User: The target is a DUF952 domain-containing protein from Actinomycetota: MTRLLHITERALWDAAREAGTYEMSTRGKTLGDVGFIHCSLPEQLPGVAAFLYGGYDGPDELVVLDIDSARVTAPVRFEAARPGAEEFPHIYGPLPVDAVVEVSPWGAS
The starting antibody Fv is: VH: QVQLQESGPGLVKPSETLSLTCSISGVSISNLYLSWIRQSPGKGLEWIGYILSTGITNYNPSLKSRLTISVDTSKNQFSLKITSVTAADTAVYYCASSESEFSLSFEYWGQGTPVTVSS VL: EIVLTQSPATLSVSPGGRASLSCRASQSIGRYLSWYQQKPGQAPRLVIYGASRLATDISPRFSGSRSGTDFNLTISRMQSGDFAVYFCQQDMSAQLTFGQGTKLEIK

This is the structural model for those sequences.
């Protein structure tokens, strides 16, 4: 059972809770734009957050979705963008909201 | 070392289809953003669209109705078709690839291929 | 649609001097701004990504900065190879856009 993490804006998570599925990939891009939801292992998240949200000036709170990979209905693949690059977990389809077992604030510092 | 090379006809008649192929060597095309970008005199750079190895595409809305981008992962190639071309489609066409899955910053470019739409 | 407006259209700088090029986004794009250098007859070359990060094999004489939706490219100690057209490009959304370019020419 692998814990997968995904950083997002609280408003996007709130909308997903009402819709039943989460369908964003990375900041500014949807599941439909990319084909998968970009996730991180716990040790990868600080670097990903710095890259995607460094200097974030949006009005919203950033949150981390803690995903139980056993509850994910779409294929999960660990992939790098190119040979020798760092691999990240990718969820190839909509994420059921009940696969998210915890939501935590990010960027309190 | 990553190399991209455009190929295809340099002259296309009006109302016909522009068709180009980009061949990629030195990298697998999985999880990279593979894009077509064109540059015409006086218009600068115009992003046409991208494709991922899974077949997911995004197109410039101004071209979307005439545009097809396809990928063939077995040949490490992706292609562009623009139907019903006019003189406005005359440009130098570039293929380009991202290096990262986090952003569409194009580290790798082909050398460009000029395409003229003329009778 | 996110519009990128570059200024000035043309900038004249003496060799050894310092150039500062501006790109303004029509809405917030975070740090999702890249800069490209293009010499005549060549493809664009990535010089800055993520607003301020140097691309591979680019001289640290190039630097990028961001203040809100305003982005700058600075080139110190201008060399002959730096005189080119420079484009900014955003990828905050999946609909990518480029600025119209700034021509950097020898004074």
């Amino acid at each position: 059972m692998t814990r997968l993490l995904h950083i997002t804006e609280r408003a996007l998570w709130d909308a997903a809770r009402e819709a039943g599925t989460y369908e964003m990939s990375t900041r500014g891009k949807t599941l439909g734009d990319v084909g998968f939801i970009h996730c991180s292992l716990p040790e990868q998240l600080p670097g990903v957050a710095a890259f995607l949200y460094g200097g974030y000036d949006g009005p919203d709170e950033l949150v981390v979705l803690d995903i139980d990979s056993a509850r994910v209905t779409a294929p999960v693949r660990f992939e790098a963008a190119r040979p020798g690059a760092e691999e990240f977990p990718h969820i190839y389809g909509p994420l059921p909201v009940d696969a998210v077992v915890e939501v935590s604030p990010w960027g309190a510092s | 070392q990553v190399q991209l090379q455009e190929s295809g006809p340099g002259l296309v008649k009006p109302s016909e289809t522009l068709s180009l192929t980009c061949s990629i060597s030195g990298v697998s095309i999985s999880n990279l953003y593979l894009s077509w970008i064109r540059q015409s005199p006086g218009k600068g750079l115009e992003w046409i669209g991208y494709i991922l190895s899974t077949g997911i595409t995004n197109y410039n809305p101004s071209l979307k109705s005439r545009l097809t981008i396809s990928v063939d992962t077995s040949k490490n190639q992706f292609s562009l078709k623009i139907t019903s071309v006019t003189a406005a489609d005359t440009a130098v066409y570039y293929c380009a690839s991202s290096e990262s899955e986090f952003s569409l910053s194009f580290e790798y470019w082909g050398q460009g291929t000029p395409v003229t739409v003329s009778s | 649609e996110i519009v990128l407006t570059q200024s000035p259209a043309t900038l004249s700088v003496s060799p050894g001097g310092r150039a500062s090029l501006s790109c303004r986004a029509s809405q917030s794009i975070g740090r999702y701004l890249s800069w490209y250098q293009q010499k005549p007859g060549q493809a664009p070359r990535l010089v800055i990504y993520g607003a301020s990060r140097l691309a591979t094999d680019i001289s640290p004489r190039f630097s990028g900065s961001r203040s809100g939706t305003d982005f700058n490219l600075t080139i110190s100690r201008m060399q002959s190879g730096d005189f080119a057209v420079y484009f900014c490009q955003q990828d905050m959304s999946a609909q990518l856009t480029f600025g119209q370019g700034t021509k950097l020419e020898i004074k």
Where do they meet?

Expert: The site spans target residues 26 to 38, the region from V48 to D57, and the stretch from E79 to Y92. The heavy chain (HC) reaches all three, and the light chain (LC) the first two. Numbering is sequential along each chain, and antibody residues carry a chain label. All structures and binding changes here are computed, not measured.

User: What does the first step, HC V27F with LC R53L, do?

Expert: Predicted affinity is higher. HC V27 only grazes target R82 and P83, and LC R53 rests against target F51, but neither replacement keeps a steady contact. Elsewhere, HC S30 gains a hydrogen bond to the target A81 backbone, while HC N31 and LC R31 lose theirs to the backbones of target A80 and A50. These contacts don't explain the gain, and neither edit can be credited alone. Both enter the working design.

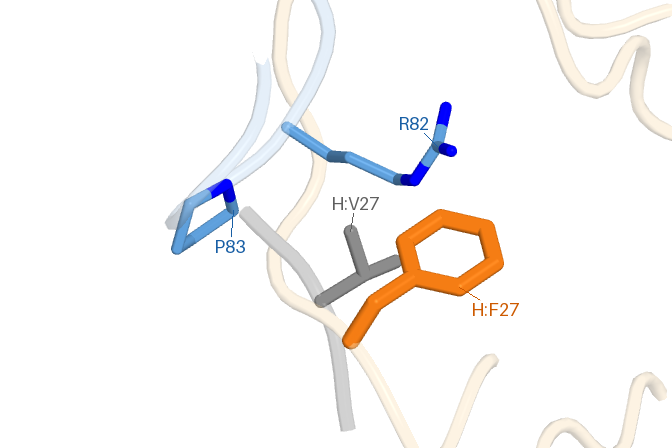
HC V27F near target R82 and P83, with the old side chain gray, the new one orange and the target's residues blue. Each close-up shows one of several predicted models, with close polar atoms joined by dashes; the text counts only contacts that most of the models share.

User: How about HC Y33W?

Expert: It lowers predicted affinity. The tyrosine brushes target K29 and V34, and the tryptophan packs against V34. HC N31 regains its bond to target A80, but HC S30 and HC L32 lose their hold on target A81. The larger ring may shift the loop, and the edit is dropped.

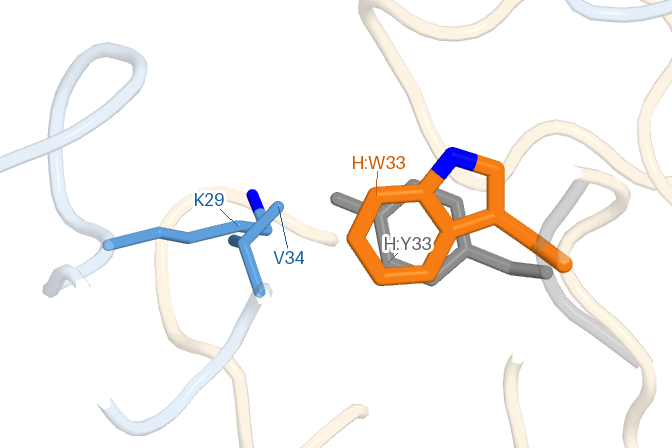
HC Y33W beside target K29 and V34.

User: What about HC E101Q with HC L104G?

Expert: Predicted affinity is much lower, and the complex has no reliable predicted arrangement. In the working design, HC E101 hydrogen-bonds to target H38 and H90, and HC L104 lies against target K29. Glutamine removes the charge and glycine the side chain, so either could be responsible.

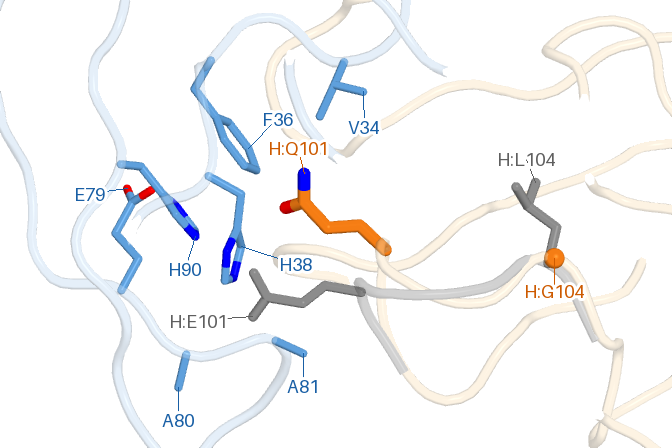
HC E101Q and HC L104G overlaid on the earlier pose, with target H38, H90 and nearby residues.

User: And HC S103I with LC D91Y?

Expert: This pair has far lower predicted affinity, with no dependable placement on the target. HC S103 lightly touches target F51, and LC D91 bonds to target K29 through its own backbone. Both replacements are bulkier, so crowding is plausible, but their effects can't be separated.

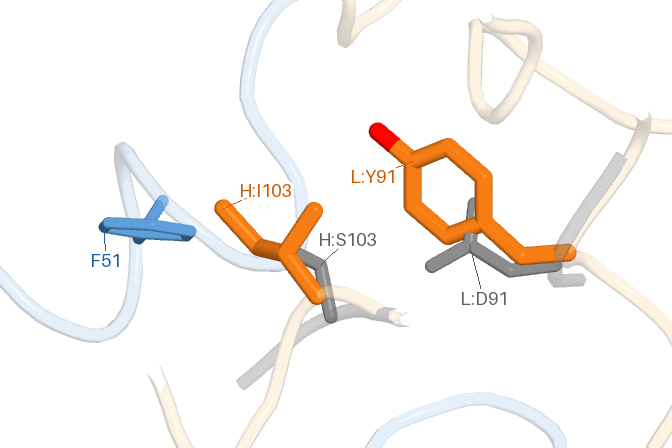
HC S103I and LC D91Y overlaid on the earlier pose, near target F51.

User: What happens with HC I56Y and LC D91E?

Expert: Predicted affinity falls sharply, and the binding geometry is uncertain. HC I56 normally sits against target V34 and G35, where a long aromatic side chain may fit poorly. LC D91E keeps the charge but adds length, and could also contribute.

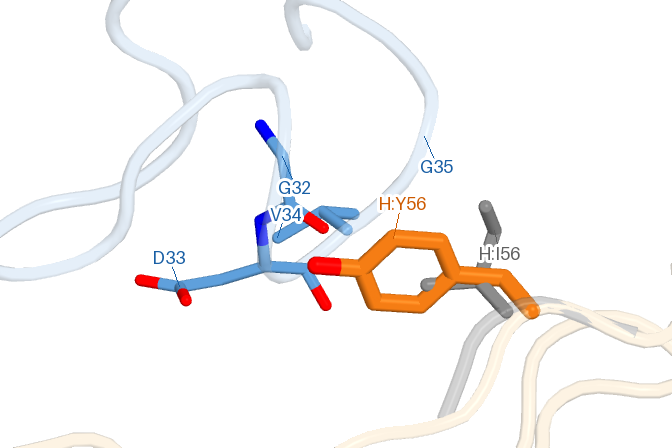
HC I56Y overlaid on the earlier pose, beside target G32 to G35.

User: What does HC E101R do?

Expert: It makes predicted affinity much lower, leaving no trustworthy model of the complex. Glutamate accepts hydrogen bonds from target H38 and H90, whereas arginine is a longer, positively charged donor. This single edit suggests that the histidines favor a compact acidic partner.

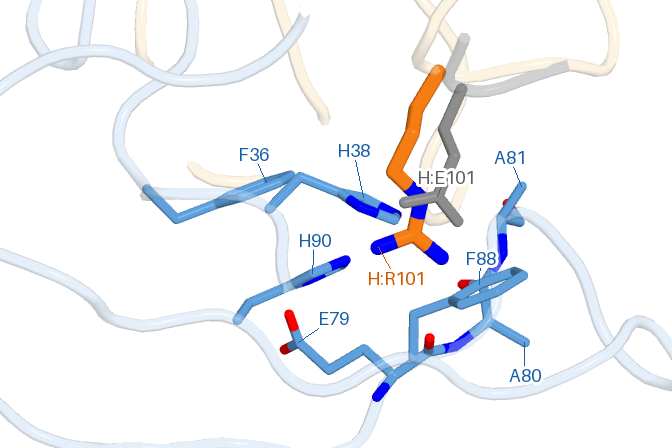
HC E101R overlaid on the earlier pose, with target H38, H90 and their neighbors.

User: How do HC S103G and LC A94F fare?

Expert: Far lower affinity is predicted, and the antibody's position is unresolved. Glycine removes the small side chain near target F51 and may loosen the loop. Phenylalanine puts a large ring where LC A94 fits against target D33. Either could be costly.

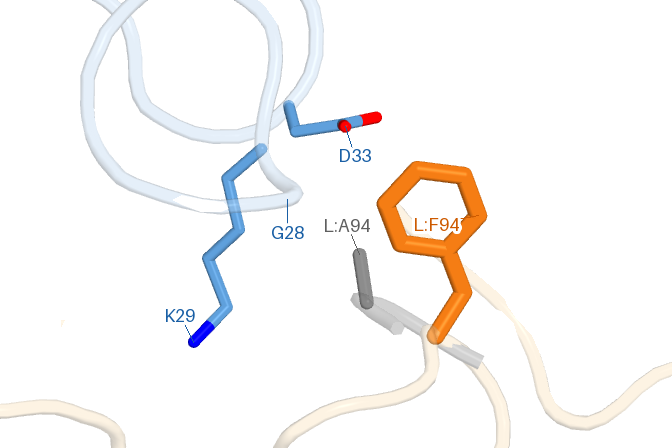
LC A94F near target G28, K29 and D33.

User: And HC I56S?

Expert: Predicted affinity is much lower, with no convincing bound arrangement. Serine is small and polar, and probably cannot cover target V34 and G35 as isoleucine does. Together with the less clear-cut tyrosine result, this points to a medium-sized hydrophobic side chain here.

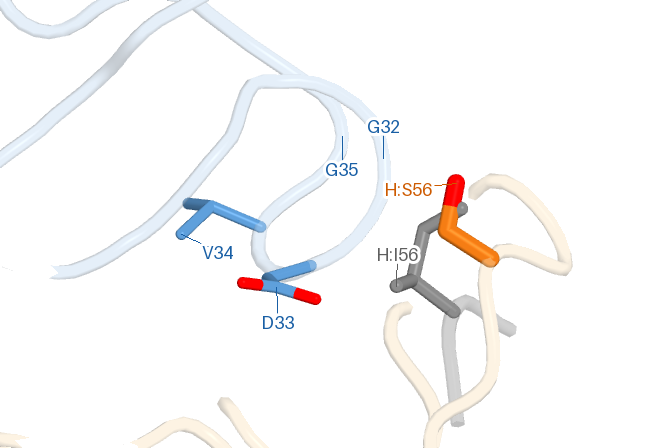
HC I56S beside target G32 to G35.

User: What about HC N31H with LC Y32D?

Expert: Predicted affinity is essentially unchanged. The histidine preserves asparagine's hydrogen bond to target E79 and its backbone bond with target A81, and adds packing on E79. HC S30 gains a bond to the target A80 backbone. LC Y32 packs against target R27 and L52 and bonds to the L52 backbone; aspartate trades all that for a salt bridge with R27. Gains and losses may cancel, and neither edit is kept.

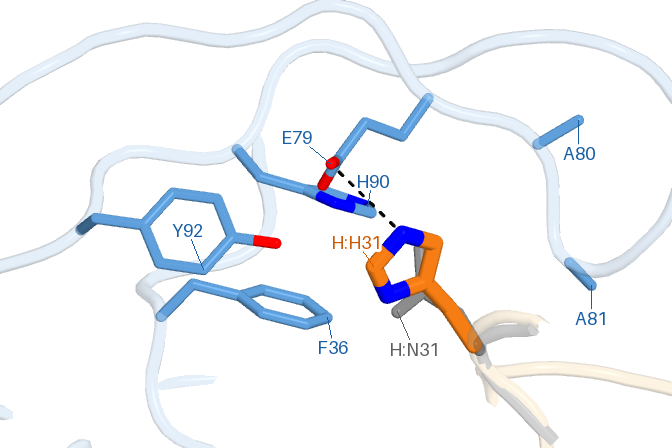
HC N31H among target F36, E79, A80, A81, H90 and Y92.

User: What does HC N31D give?

Expert: Much lower predicted affinity. The bonds to target E79 and A81 disappear, and the aspartate only skims A80 and A81. LC Y32 also loses its bond to the target L52 backbone. Aspartate is nearly asparagine's shape, so repulsion from the negatively charged E79 is the likely cause.

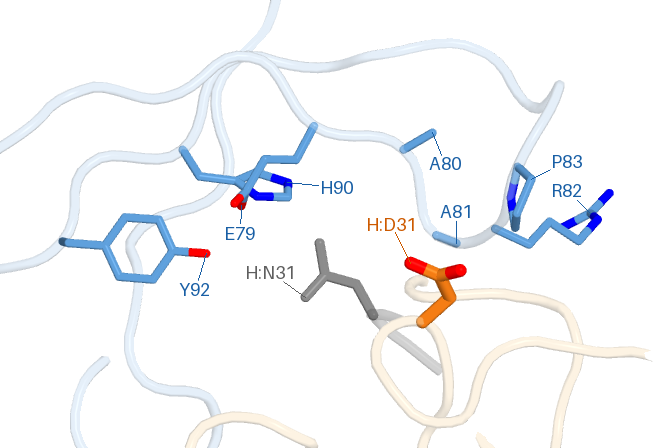
HC N31D near target E79, A80 and A81.

User: How about HC T54Q with HC F102D?

Expert: Together they lower predicted affinity greatly. HC T54 is in slight contact with target Y92, while glutamine bonds to the target V34 backbone. HC F102 fills a pocket formed by target H38, V48, F51, L52 and F88; aspartate bonds to H38 and packs only on F51. Putting a charge in this largely hydrophobic pocket is probably costly, though that edit isn't isolated.

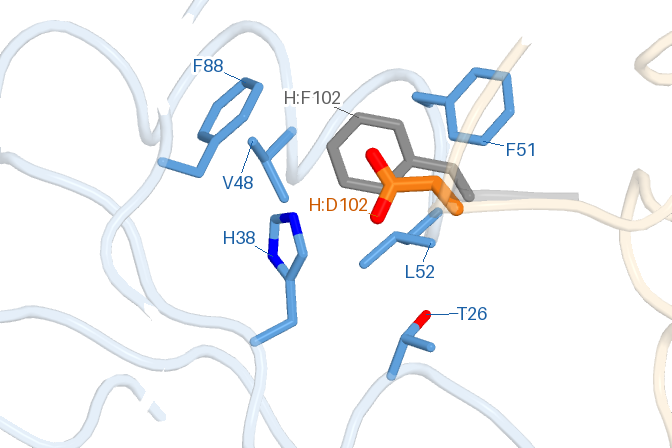
HC F102D among target T26, H38, V48, F51, L52 and F88.

User: And HC Y50E with LC Y32R?

Expert: Predicted affinity drops steeply, and no clear binding mode emerges. HC Y50 donates a hydrogen bond to the target D33 backbone, which charged glutamate cannot do. At LC 32, arginine would face the like charge of target R27. Both are plausible penalties.

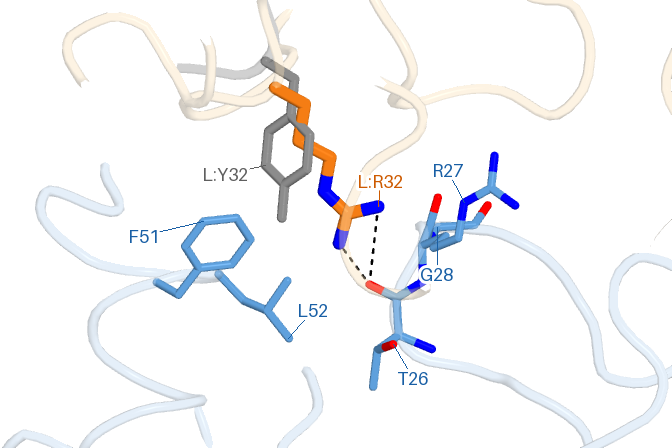
LC Y32R near target T26, R27, G28, F51 and L52.

User: What comes of HC Y50P with LC S28R?

Expert: The prediction is for much lower affinity, without a reliable fit to the target. Proline removes the hydroxyl that bonds to target D33 and may distort the antibody's strand. LC S28 is at the edge of contact with target D57, so arginine might form a salt bridge, but the paired result can't establish that.

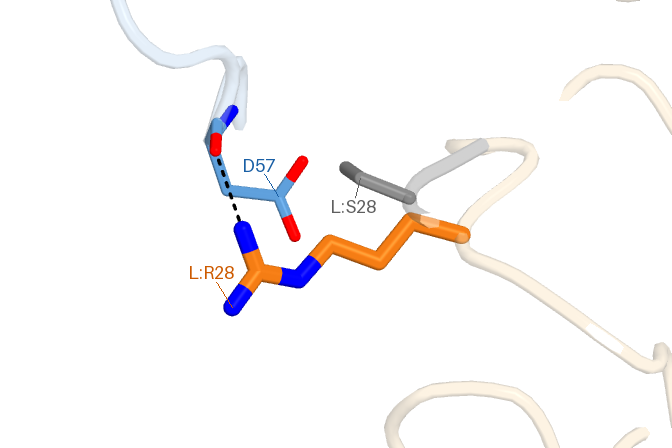
LC S28R near target D57.

User: What about HC L32G?

Expert: Predicted affinity is lower. Leucine packs against target A81, which glycine hardly reaches. LC S28 gains a hydrogen bond to target D57, while LC Y32 loses its bond to the target L52 backbone. Lost packing and a floppier loop are likely reasons, and leucine stays.

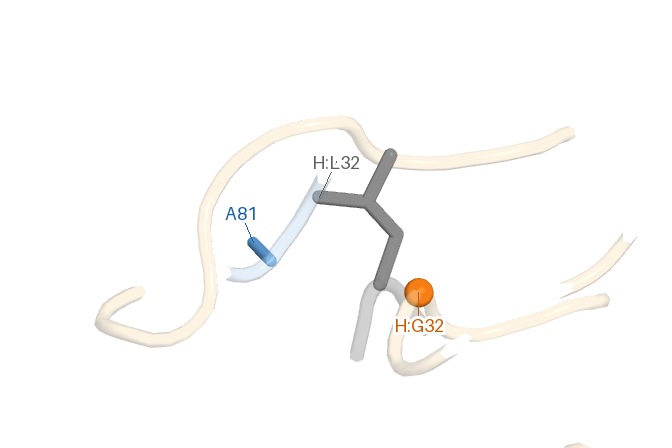
HC L32G beside target A81.

User: And HC N31M?

Expert: Predicted affinity is higher. Methionine gives up the hydrogen bond to target E79, keeps the backbone bond with A81, and packs against target F36, E79, A80, A81 and H90. HC S30 also gains a bond to the target A80 backbone. A flexible, uncharged side chain seems to fill this recess well enough to outweigh the lost bond. The edit joins the working design.

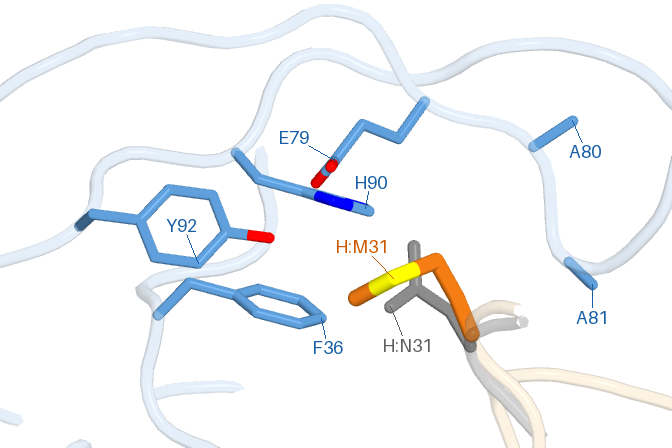
HC N31M among target F36, E79, A80, A81, H90 and Y92.

User: What do HC S100M and HC F102Y do?

Expert: They make predicted affinity far lower. HC S100 grazes target F51, whereas methionine packs on target F36. The tyrosine retains target V48, F51 and F88 but loses H38 and L52. HC E99, HC E101 and LC L53 gain packing, yet HC S30 and HC M31 lose their bonds to the target backbone at A80 and A81. The added bulk or the hydroxyl may displace the loops, and neither edit is kept.

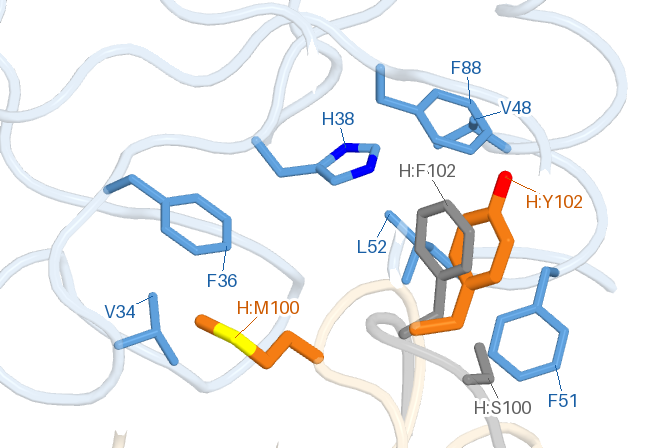
HC F102Y and HC S100M with target V34, F36, H38, V48, F51, L52 and F88.

User: Which design is best overall?

Expert: The one with HC V27F, HC N31M and LC R53L. Its predicted affinity is much higher than the start's, and its interface is modelled with confidence.
Its sequence is: VH: QVQLQESGPGLVKPSETLSLTCSISGFSISMLYLSWIRQSPGKGLEWIGYILSTGITNYNPSLKSRLTISVDTSKNQFSLKITSVTAADTAVYYCASSESEFSLSFEYWGQGTPVTVSS VL: EIVLTQSPATLSVSPGGRASLSCRASQSIGRYLSWYQQKPGQAPRLVIYGASLLATDISPRFSGSRSGTDFNLTISRMQSGDFAVYFCQQDMSAQLTFGQGTKLEIK

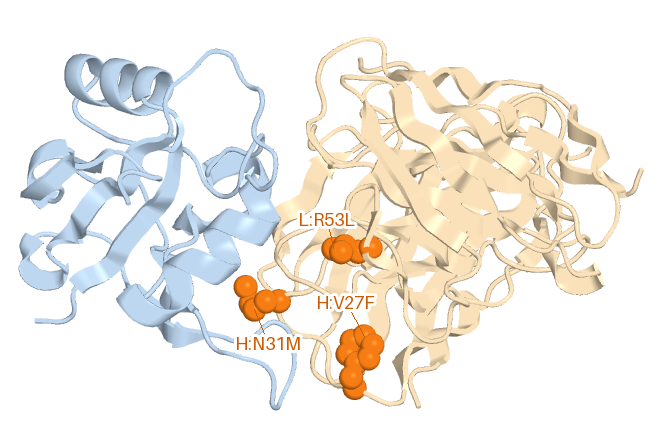
The final complex, with the target pale blue, the antibody pale orange and side chains that differ from the start as orange spheres.

User: What does this target want from a binder?

Expert: The predictions favor an acidic side chain at HC 101 for target H38 and H90, and hydrophobic ones at HC 31 by target F36 and E79, HC 32 on target A81, and HC 56 on target V34 and G35. Methionine, leucine and isoleucine, respectively, do best among those tried. Phenylalanine at HC 102 appears to suit the pocket around target F51, though that evidence comes from paired edits.

The modelled interface also uses hydrogen bonds from HC Y50 and HC N58 to target D33, and salt bridges from HC E99 to target R82 and LC R66 to target D57. LC 32 may accept either tyrosine or an acid facing target R27.

The predictions argue against a negative charge at HC 31, arginine at HC 101, tryptophan at HC 33, and shrinking HC 32 or HC 56. Less certainly, they disfavor polar groups at HC 102 and extra bulk at HC 100, HC 103, LC 91 and LC 94.